The target is a retrotransposon gag domain-containing protein from Nymphaea colorata: MLTRKLQLYHKQDKHVIEYVSGFKAICDELAAIEKPLGDNDKVFWLVNGLGPRYELFMTSILKLPVPSYLDVVSLLQGHEKIKDLHAGETRLNNQMAFFTQ

The starting design is an 81-residue minibinder: SRRERLEAFLKYLLEQLAWRERYLEIGQAALKEAEAALKKDPGNKQIIAHVAWLKSFIKHVKNDIADTKEMIAATIAKLNQ

The predicted pose of the binder on its target:
């Protein structure tokens, strides 16, 4: 049922954007073989791959009533933005450039 | 070598098991708090949904722990061949 690739997928030293993109790619592979993950399964596997450095983030997610996968992705990206002042500044600048095209 | 790859995989699985068991502890603590909140407000639909979601999350964690233990056992068996 679960692929070995999903069970072994971890963030470690990946930037959050790379981690989420790689996770989405695995989810797309599963959907292509007609075994798509449900929303709750996506939340579980996304969080499971974060590792022990994200214990406080994990604790905060579990206090939410029913977090969707997209909510958790958004919260994770926000969590990482606060921890990385340069990434936050770069992201804002890129968003402004994108919208002014 | 095959032995070195199996030993590295076993070490990886043991690390995975340890932090997955930590995730179980965190989830069970959150569930205990949510169940206490539900007792104080038994008809609250948001708390009811939260408890159900946490139970589903914990079920997933428990299943993953069981799968990890099976992989550990299989890896140890391969090392003993």

The binder meets the target with two helices. The first runs past target Leu8, His10 and the stretch from Asn48 to Thr59. The second covers the target's aromatic pair, Phe44 and Trp45, along with Leu62 and the loop from Leu64 to Pro67.

All structures and binding outcomes here are predictions, with no measurements behind them. Each step mutates the parent sequence, meaning the best binder so far, and is judged against it.

Binder Trp19 lies against target His10 and Asn48 through Pro52, while binder Trp53 hydrogen-bonds to target Asn40 and touches Val43, Leu62, Val66 and Pro67. What happens with Trp19Tyr and Trp53Asn together?

Result: The pair is predicted to weaken binding greatly, and the variant cannot be placed reliably on the target. Losing broad ring surfaces probably matters, but this step cannot separate the two mutations.

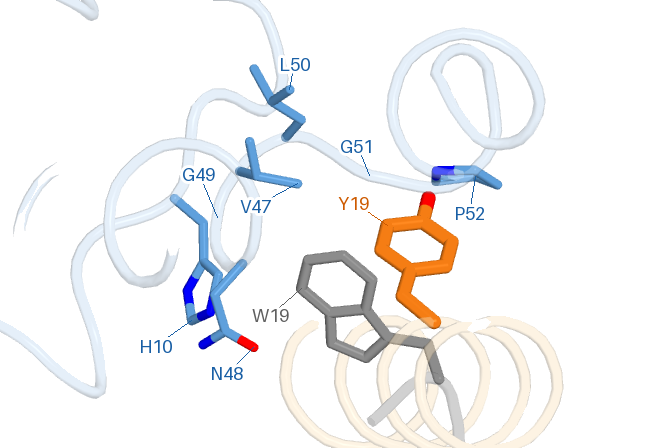
Trp19Tyr near target His10 and Val47 through Pro52, with the old side chain gray, the new one orange and target residues blue. Throughout, dashed lines are the polar contacts of just the one model drawn; the discussion ignores those that don't recur across predictions.

Binder Asp64 rests against target Phe44 and Trp45. How does Asp64Met, which swaps a charge for a flexible nonpolar chain, fare?

Result: Predicted binding is about the same, so the parent sequence stays. Methionine keeps both neighbors and reaches target Gln7, to no evident benefit.

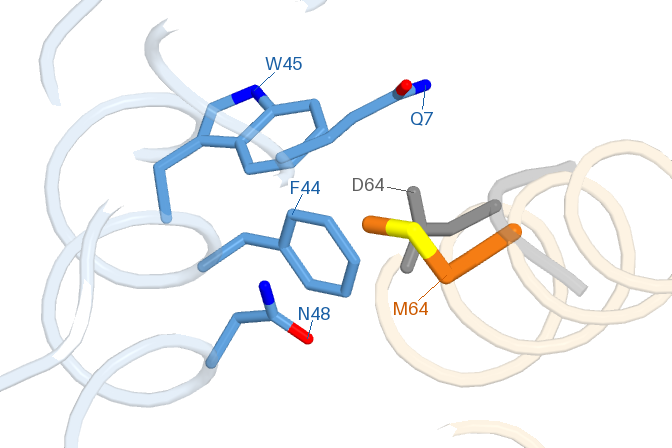
Asp64Met beside target Gln7, Phe44 and Trp45.

Binder Phe57 sits among target Phe44, Met58 and Leu62. What does adding a hydroxyl through Phe57Tyr do?

Result: The mutation is predicted to leave binding essentially unchanged. Tyrosine touches the same residues, suggesting that the hydroxyl fits but contributes little.

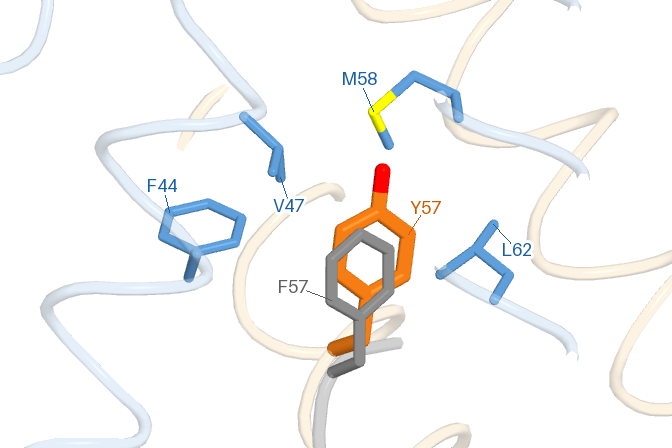
Phe57Tyr among target Phe44, Met58 and Leu62.

Binder Tyr23 hydrogen-bonds to the backbone of target Gly51 and touches Met58. What follows when Tyr23Phe removes its hydroxyl?

Result: Little change in binding is predicted. The ring loses the bond, keeps target Met58 and adds Val47, while binder Trp19 replaces binder Phe57 against that methionine. The new packing may offset the lost bond.

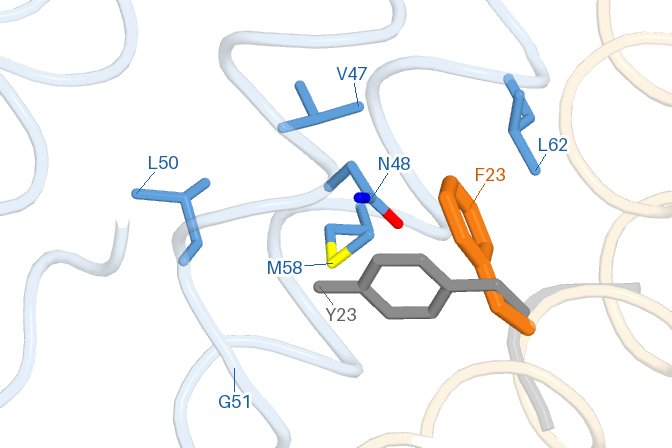
Tyr23Phe near target Val47, Gly51 and Met58.

Binder Gln16 hydrogen-bonds to target His10, and binder Gln46 leans on target Pro65. What is the effect of combining Gln16Tyr and Gln46Glu?

Result: Predicted binding holds level. The tyrosine stays against target His10 but bonds to Asn48, and the glutamate still meets Pro65, so the exchange may simply be an even one.

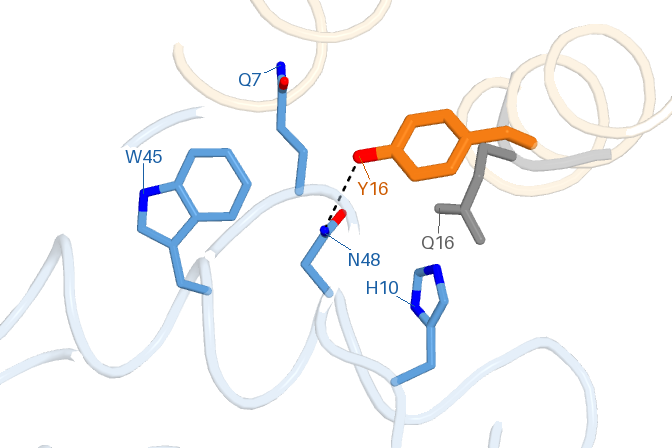
Gln16Tyr near target His10 and Asn48.

Binder Leu54, on the second helix, contacts target Leu62. How does the larger side chain of Leu54Phe affect binding?

Result: It is predicted to weaken binding. No dependable bound arrangement emerges, so the cause is uncertain, though a rigid ring may crowd a space that suits leucine.

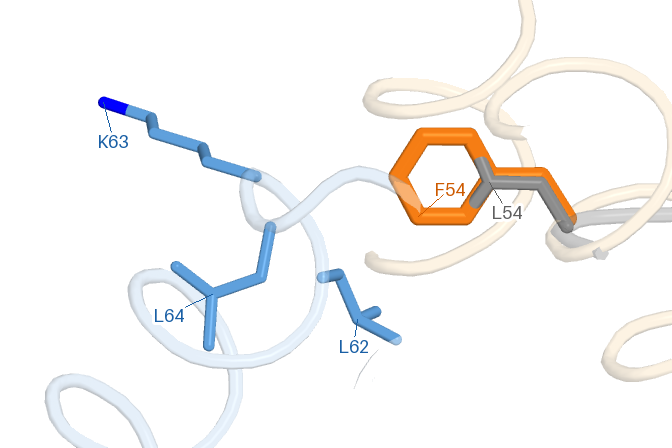
Leu54Phe, overlaid on the parent sequence's pose, beside target Leu62, Lys63 and Leu64.

Binder Gly27, on the first helix, only grazes target Leu62. Does giving it a small side chain with Gly27Ser matter?

Result: No appreciable shift in binding is predicted. Serine makes equally faint contact, consistent with a position at the margin of the interface.

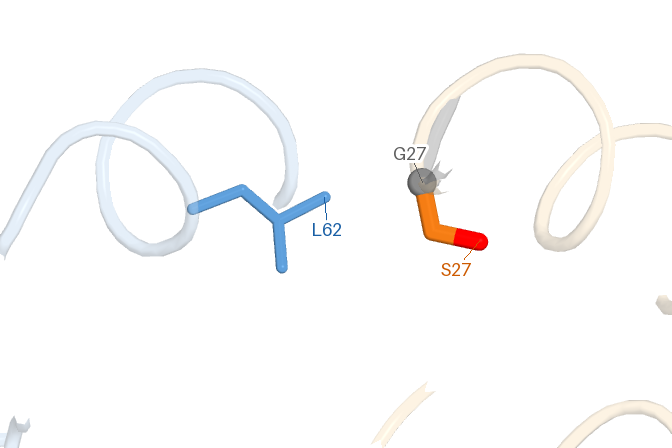
Gly27Ser near target Leu62.

Binder His50 hydrogen-bonds to the backbone of target Leu62 and Leu64 and lies along Lys63 through Pro65. What does a different ring do here, in His50Tyr?

Result: A large weakening of binding is predicted, and the binder's placement becomes uncertain. Histidine's compact ring carries two nitrogens able to form hydrogen bonds, and the longer tyrosine probably cannot reproduce their geometry against the target backbone.

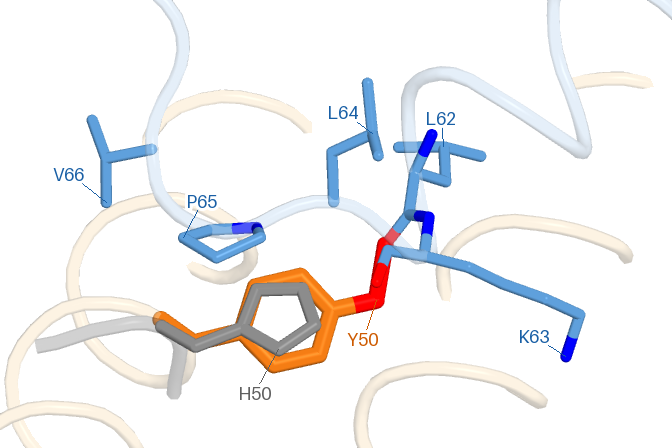
His50Tyr beside target Leu62 through Val66.

Binder Phe57 still lies against target Phe44, Met58 and Leu62. What if Phe57Asn replaces its ring with a small amide?

Result: Binding is predicted to stay about level. Asparagine only brushes target Phe44 and Leu62, and binder Tyr23 and Trp53 lose hydrogen bonds. Binder Trp19 may compensate, as it gains a bond to the backbone of target Asn48 and contact with Glu55 and Met58.

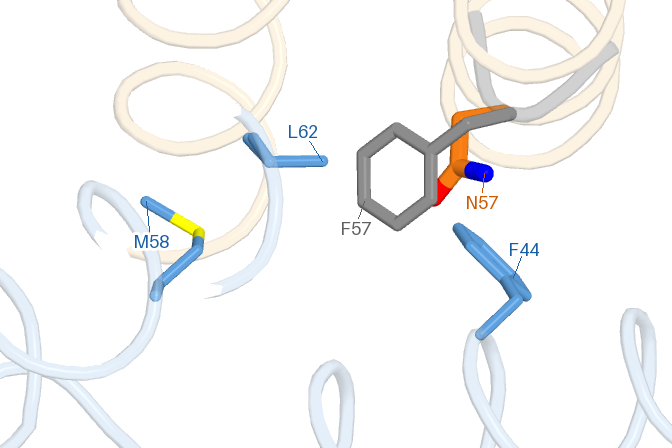
Phe57Asn among target Phe44, Met58 and Leu62.

Binder His60 hydrogen-bonds to target Asp41 and touches Phe44. What comes of making this ring nonpolar with His60Phe?

Result: The mutation is predicted to strengthen binding greatly, and this variant replaces the starting design as the parent sequence. Phenylalanine gives up the hydrogen bond but nestles against target Phe44, Trp45 and Asn48. Binder Trp53 and Ser56 also meet target Phe44 as binder Val61 leaves it, and binder Ile26 shifts from target Thr59 to Leu62. A hydrophobic ring likely suits this aromatic patch because it is cheaper to remove from water than histidine.

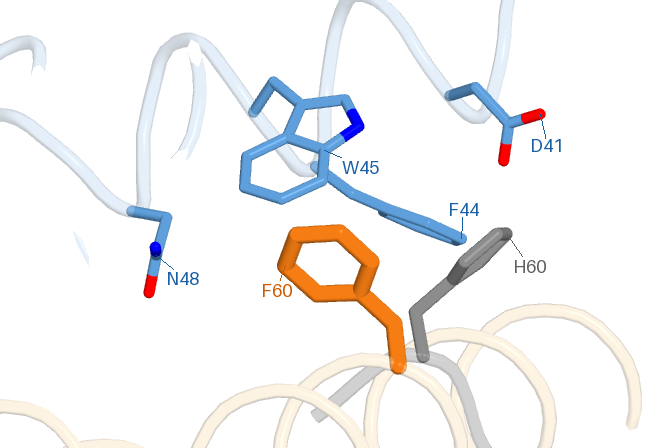
His60Phe beside target Asp41, Phe44, Trp45 and Asn48.

Binder Trp53 now spans target Val43, Phe44, Leu62, Val66 and Pro67 while bonding to Asn40. How does Trp53Gln fare?

Result: Binding is predicted to weaken sharply. Glutamine touches only target Val66, bonding to its backbone, and binder Gln46 loses target Pro65. A new hydrogen bond apparently cannot replace a broad ring that bridges the target's helices and loop.

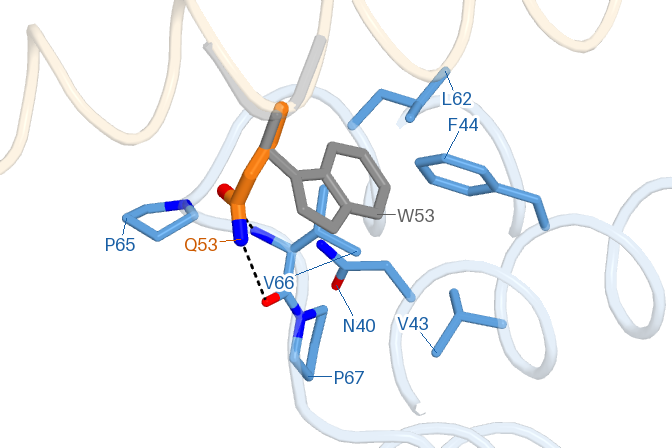
Trp53Gln among target Asn40, Val43, Phe44, Leu62, Val66 and Pro67.

Binder Tyr12 touches and hydrogen-bonds to target His10 and Leu8, the latter bond going to the backbone. Binder Asp64 now bonds to target Asn48. What do Tyr12Phe and Asp64Ser do together?

Result: They are predicted to strengthen binding, and both join His60Phe in the parent sequence. Phenylalanine rests on target His10 without the old bonds, while serine keeps the bond to Asn48. Binder Asp67 gains target Gln7, and binder Gln16 lets go of target His10. Shedding a charge or a hydroxyl may make the interface easier to bury, but neither mutation can be credited alone.

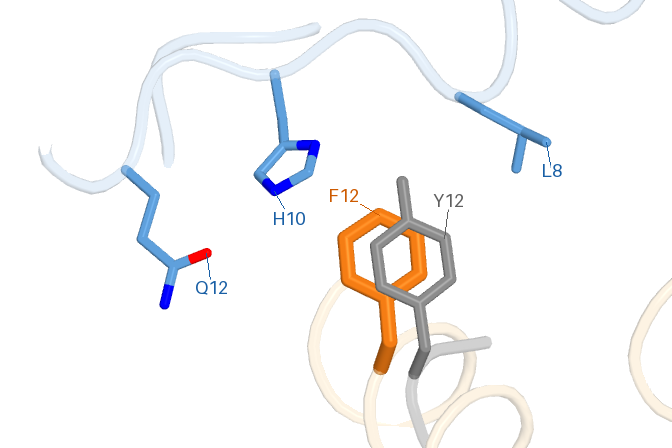
Tyr12Phe beside target Leu8, His10 and Gln12.

In this parent sequence, binder Tyr23 lies against target Val47 and Met58. What happens when Tyr23Asn shortens it?

Result: This step is predicted to strengthen binding and is carried forward. Asparagine itself scarcely reaches target Val47, Asn48 and Met58. However, binder Trp19 gains hydrogen bonds to the backbone of target Val47 and Asn48, and binder Phe12 picks up target Leu8. The benefit may be indirect, with a smaller neighbor letting the tryptophan settle into place.

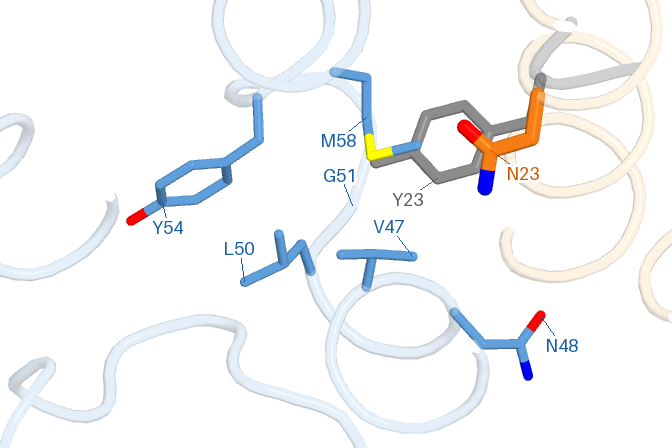
Tyr23Asn near target Val47, Asn48 and Met58.

Binder Gln46 touches Pro65 in the target's loop. Does the shorter, branched side chain of Gln46Thr make a difference?

Result: Predicted binding is much the same, and the parent sequence stands. Threonine also meets the proline, so this contact does not seem to need glutamine.

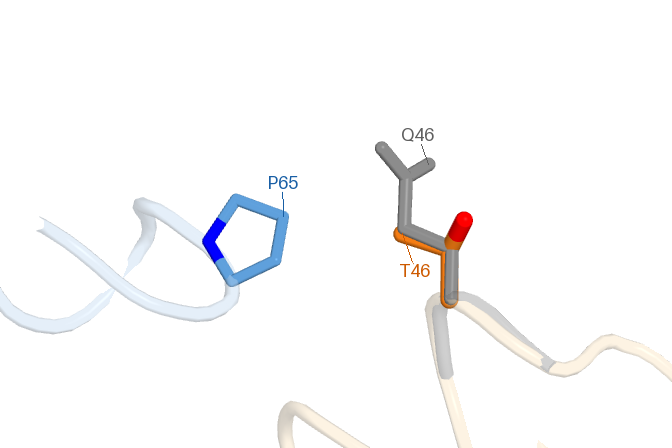
Gln46Thr beside target Pro65.

Binder Arg22 lies against target Glu55 and forms a salt bridge with it. What does reversing the charge with Arg22Asp do?

Result: Binding is predicted to remain roughly as it was, although aspartate puts a negative charge near the glutamate. The contacts do not explain this tolerance; screening by water is one possibility.

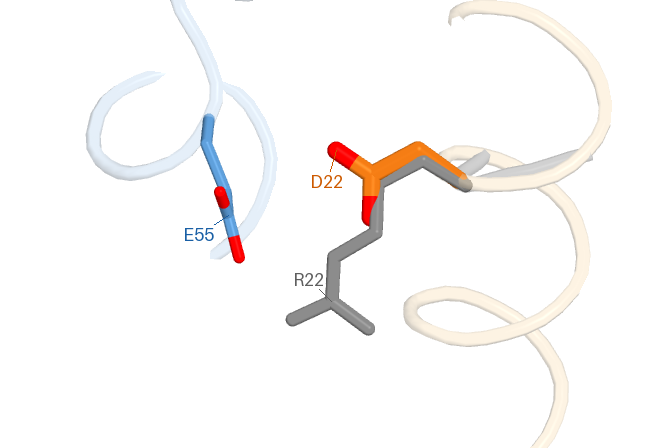
Arg22Asp near target Glu55.

With binder Arg22 still paired to target Glu55, what about Arg22Lys, which keeps the positive charge?

Result: Again, no real change in binding is predicted. Lysine touches the glutamate without a salt bridge. Both substitutions suggest that the bridge contributes little.

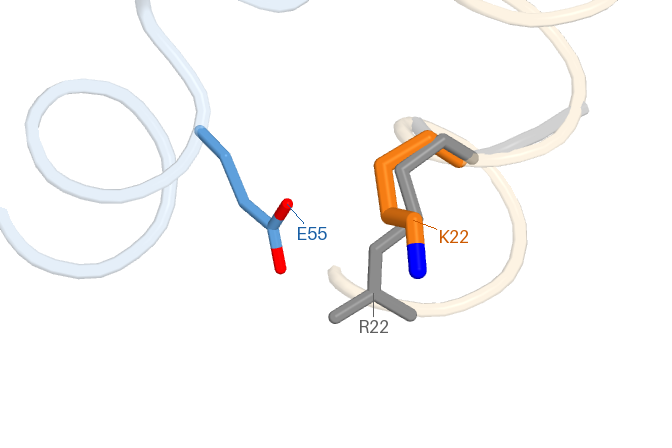
Arg22Lys near target Glu55.

Binder Asp67 touches and hydrogen-bonds to target Gln7. How does the longer, positive side chain of Asp67Arg compare?

Result: The two are about equal in predicted binding. Arginine keeps the contact but loses the hydrogen bond, which therefore looks dispensable.

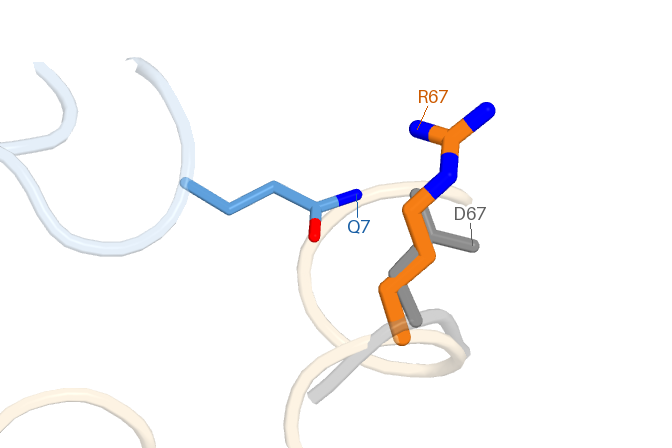
Asp67Arg beside target Gln7.

Binder Gln46 meets target Pro65, and binder Asp67 bonds to target Gln7. What if Gln46Trp enlarges one side chain while Asp67Gly removes the other?

Result: The pair is predicted to leave binding about where it was. Tryptophan only skims the proline, and glycine has no lasting contact with the target. Together with the other substitutions at these positions, this suggests that both are peripheral.

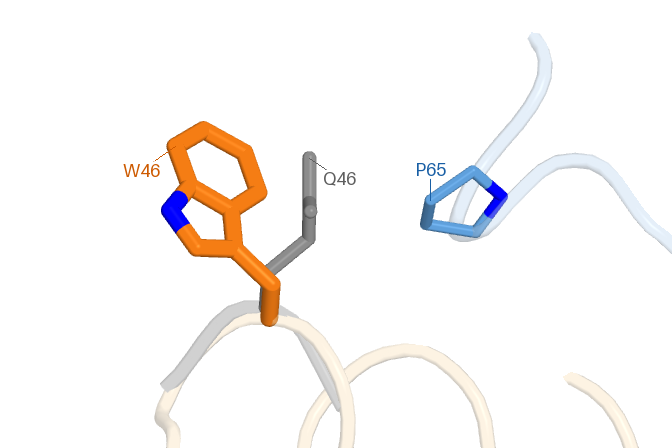
Gln46Trp near target Pro65.

Binder Phe60 sits against target Phe44, Trp45 and Asn48. What is the effect of Phe60Pro?

Result: Proline is predicted to weaken binding greatly. It retains only target Phe44, and binder Trp19 loses its bond to target Val47 and its contacts with Leu50 and Tyr54. New hydrogen bonds from binder Asn23 and Trp53 do not make up the difference. Lost aromatic packing is a likely cause, and proline may also distort the second helix.

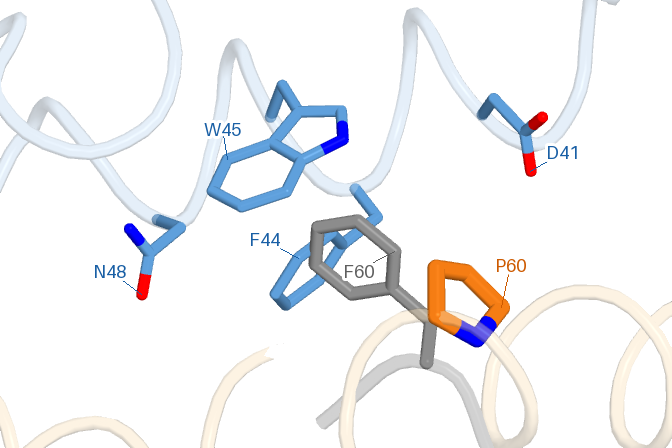
Phe60Pro beside target Phe44, Trp45 and Asn48.

The best design overall carries Tyr12Phe, Tyr23Asn, His60Phe and Asp64Ser, and is predicted to bind far more strongly than the starting design: SRRERLEAFLKFLLEQLAWRERNLEIGQAALKEAEAALKKDPGNKQIIAHVAWLKSFIKFVKNSIADTKEMIAATIAKLNQ

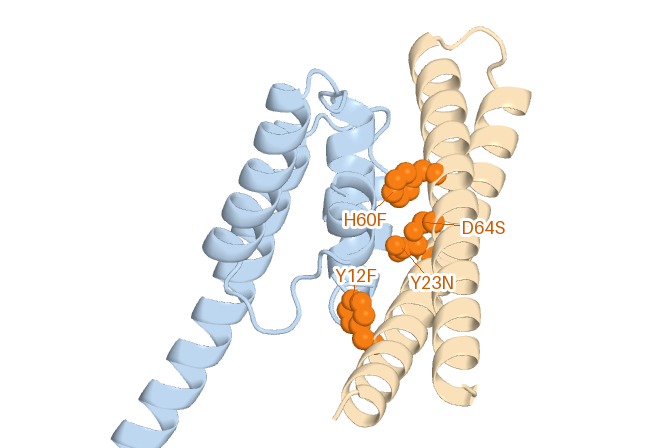
The final complex, with the target pale blue, the binder pale orange and side chains that differ from the start as orange spheres.

Against this target, the predictions favor a few well-seated rings. On the binder's second helix, these are phenylalanine at position 60 for target Phe44 and Trp45, tryptophan at 53 for the hydrophobic surface around target Val43, Leu62 and Val66, and histidine at 50 for the backbone of target Leu62 and Leu64. On the first helix, they favor binder Trp19 reaching the backbone of target Val47 and Asn48, with a small asparagine nearby at binder position 23, although that tryptophan is never mutated alone. Binder Phe12 and Ser64 are favored as a pair.

Binder positions 16, 22, 27, 46, 57 and 67 tolerate the substitutions tried, even when a salt bridge or hydrogen bond disappears. The changes to avoid, as far as the predictions go, are a smaller polar residue at binder position 53, tyrosine at 50, phenylalanine in place of leucine at 54, and proline at 60.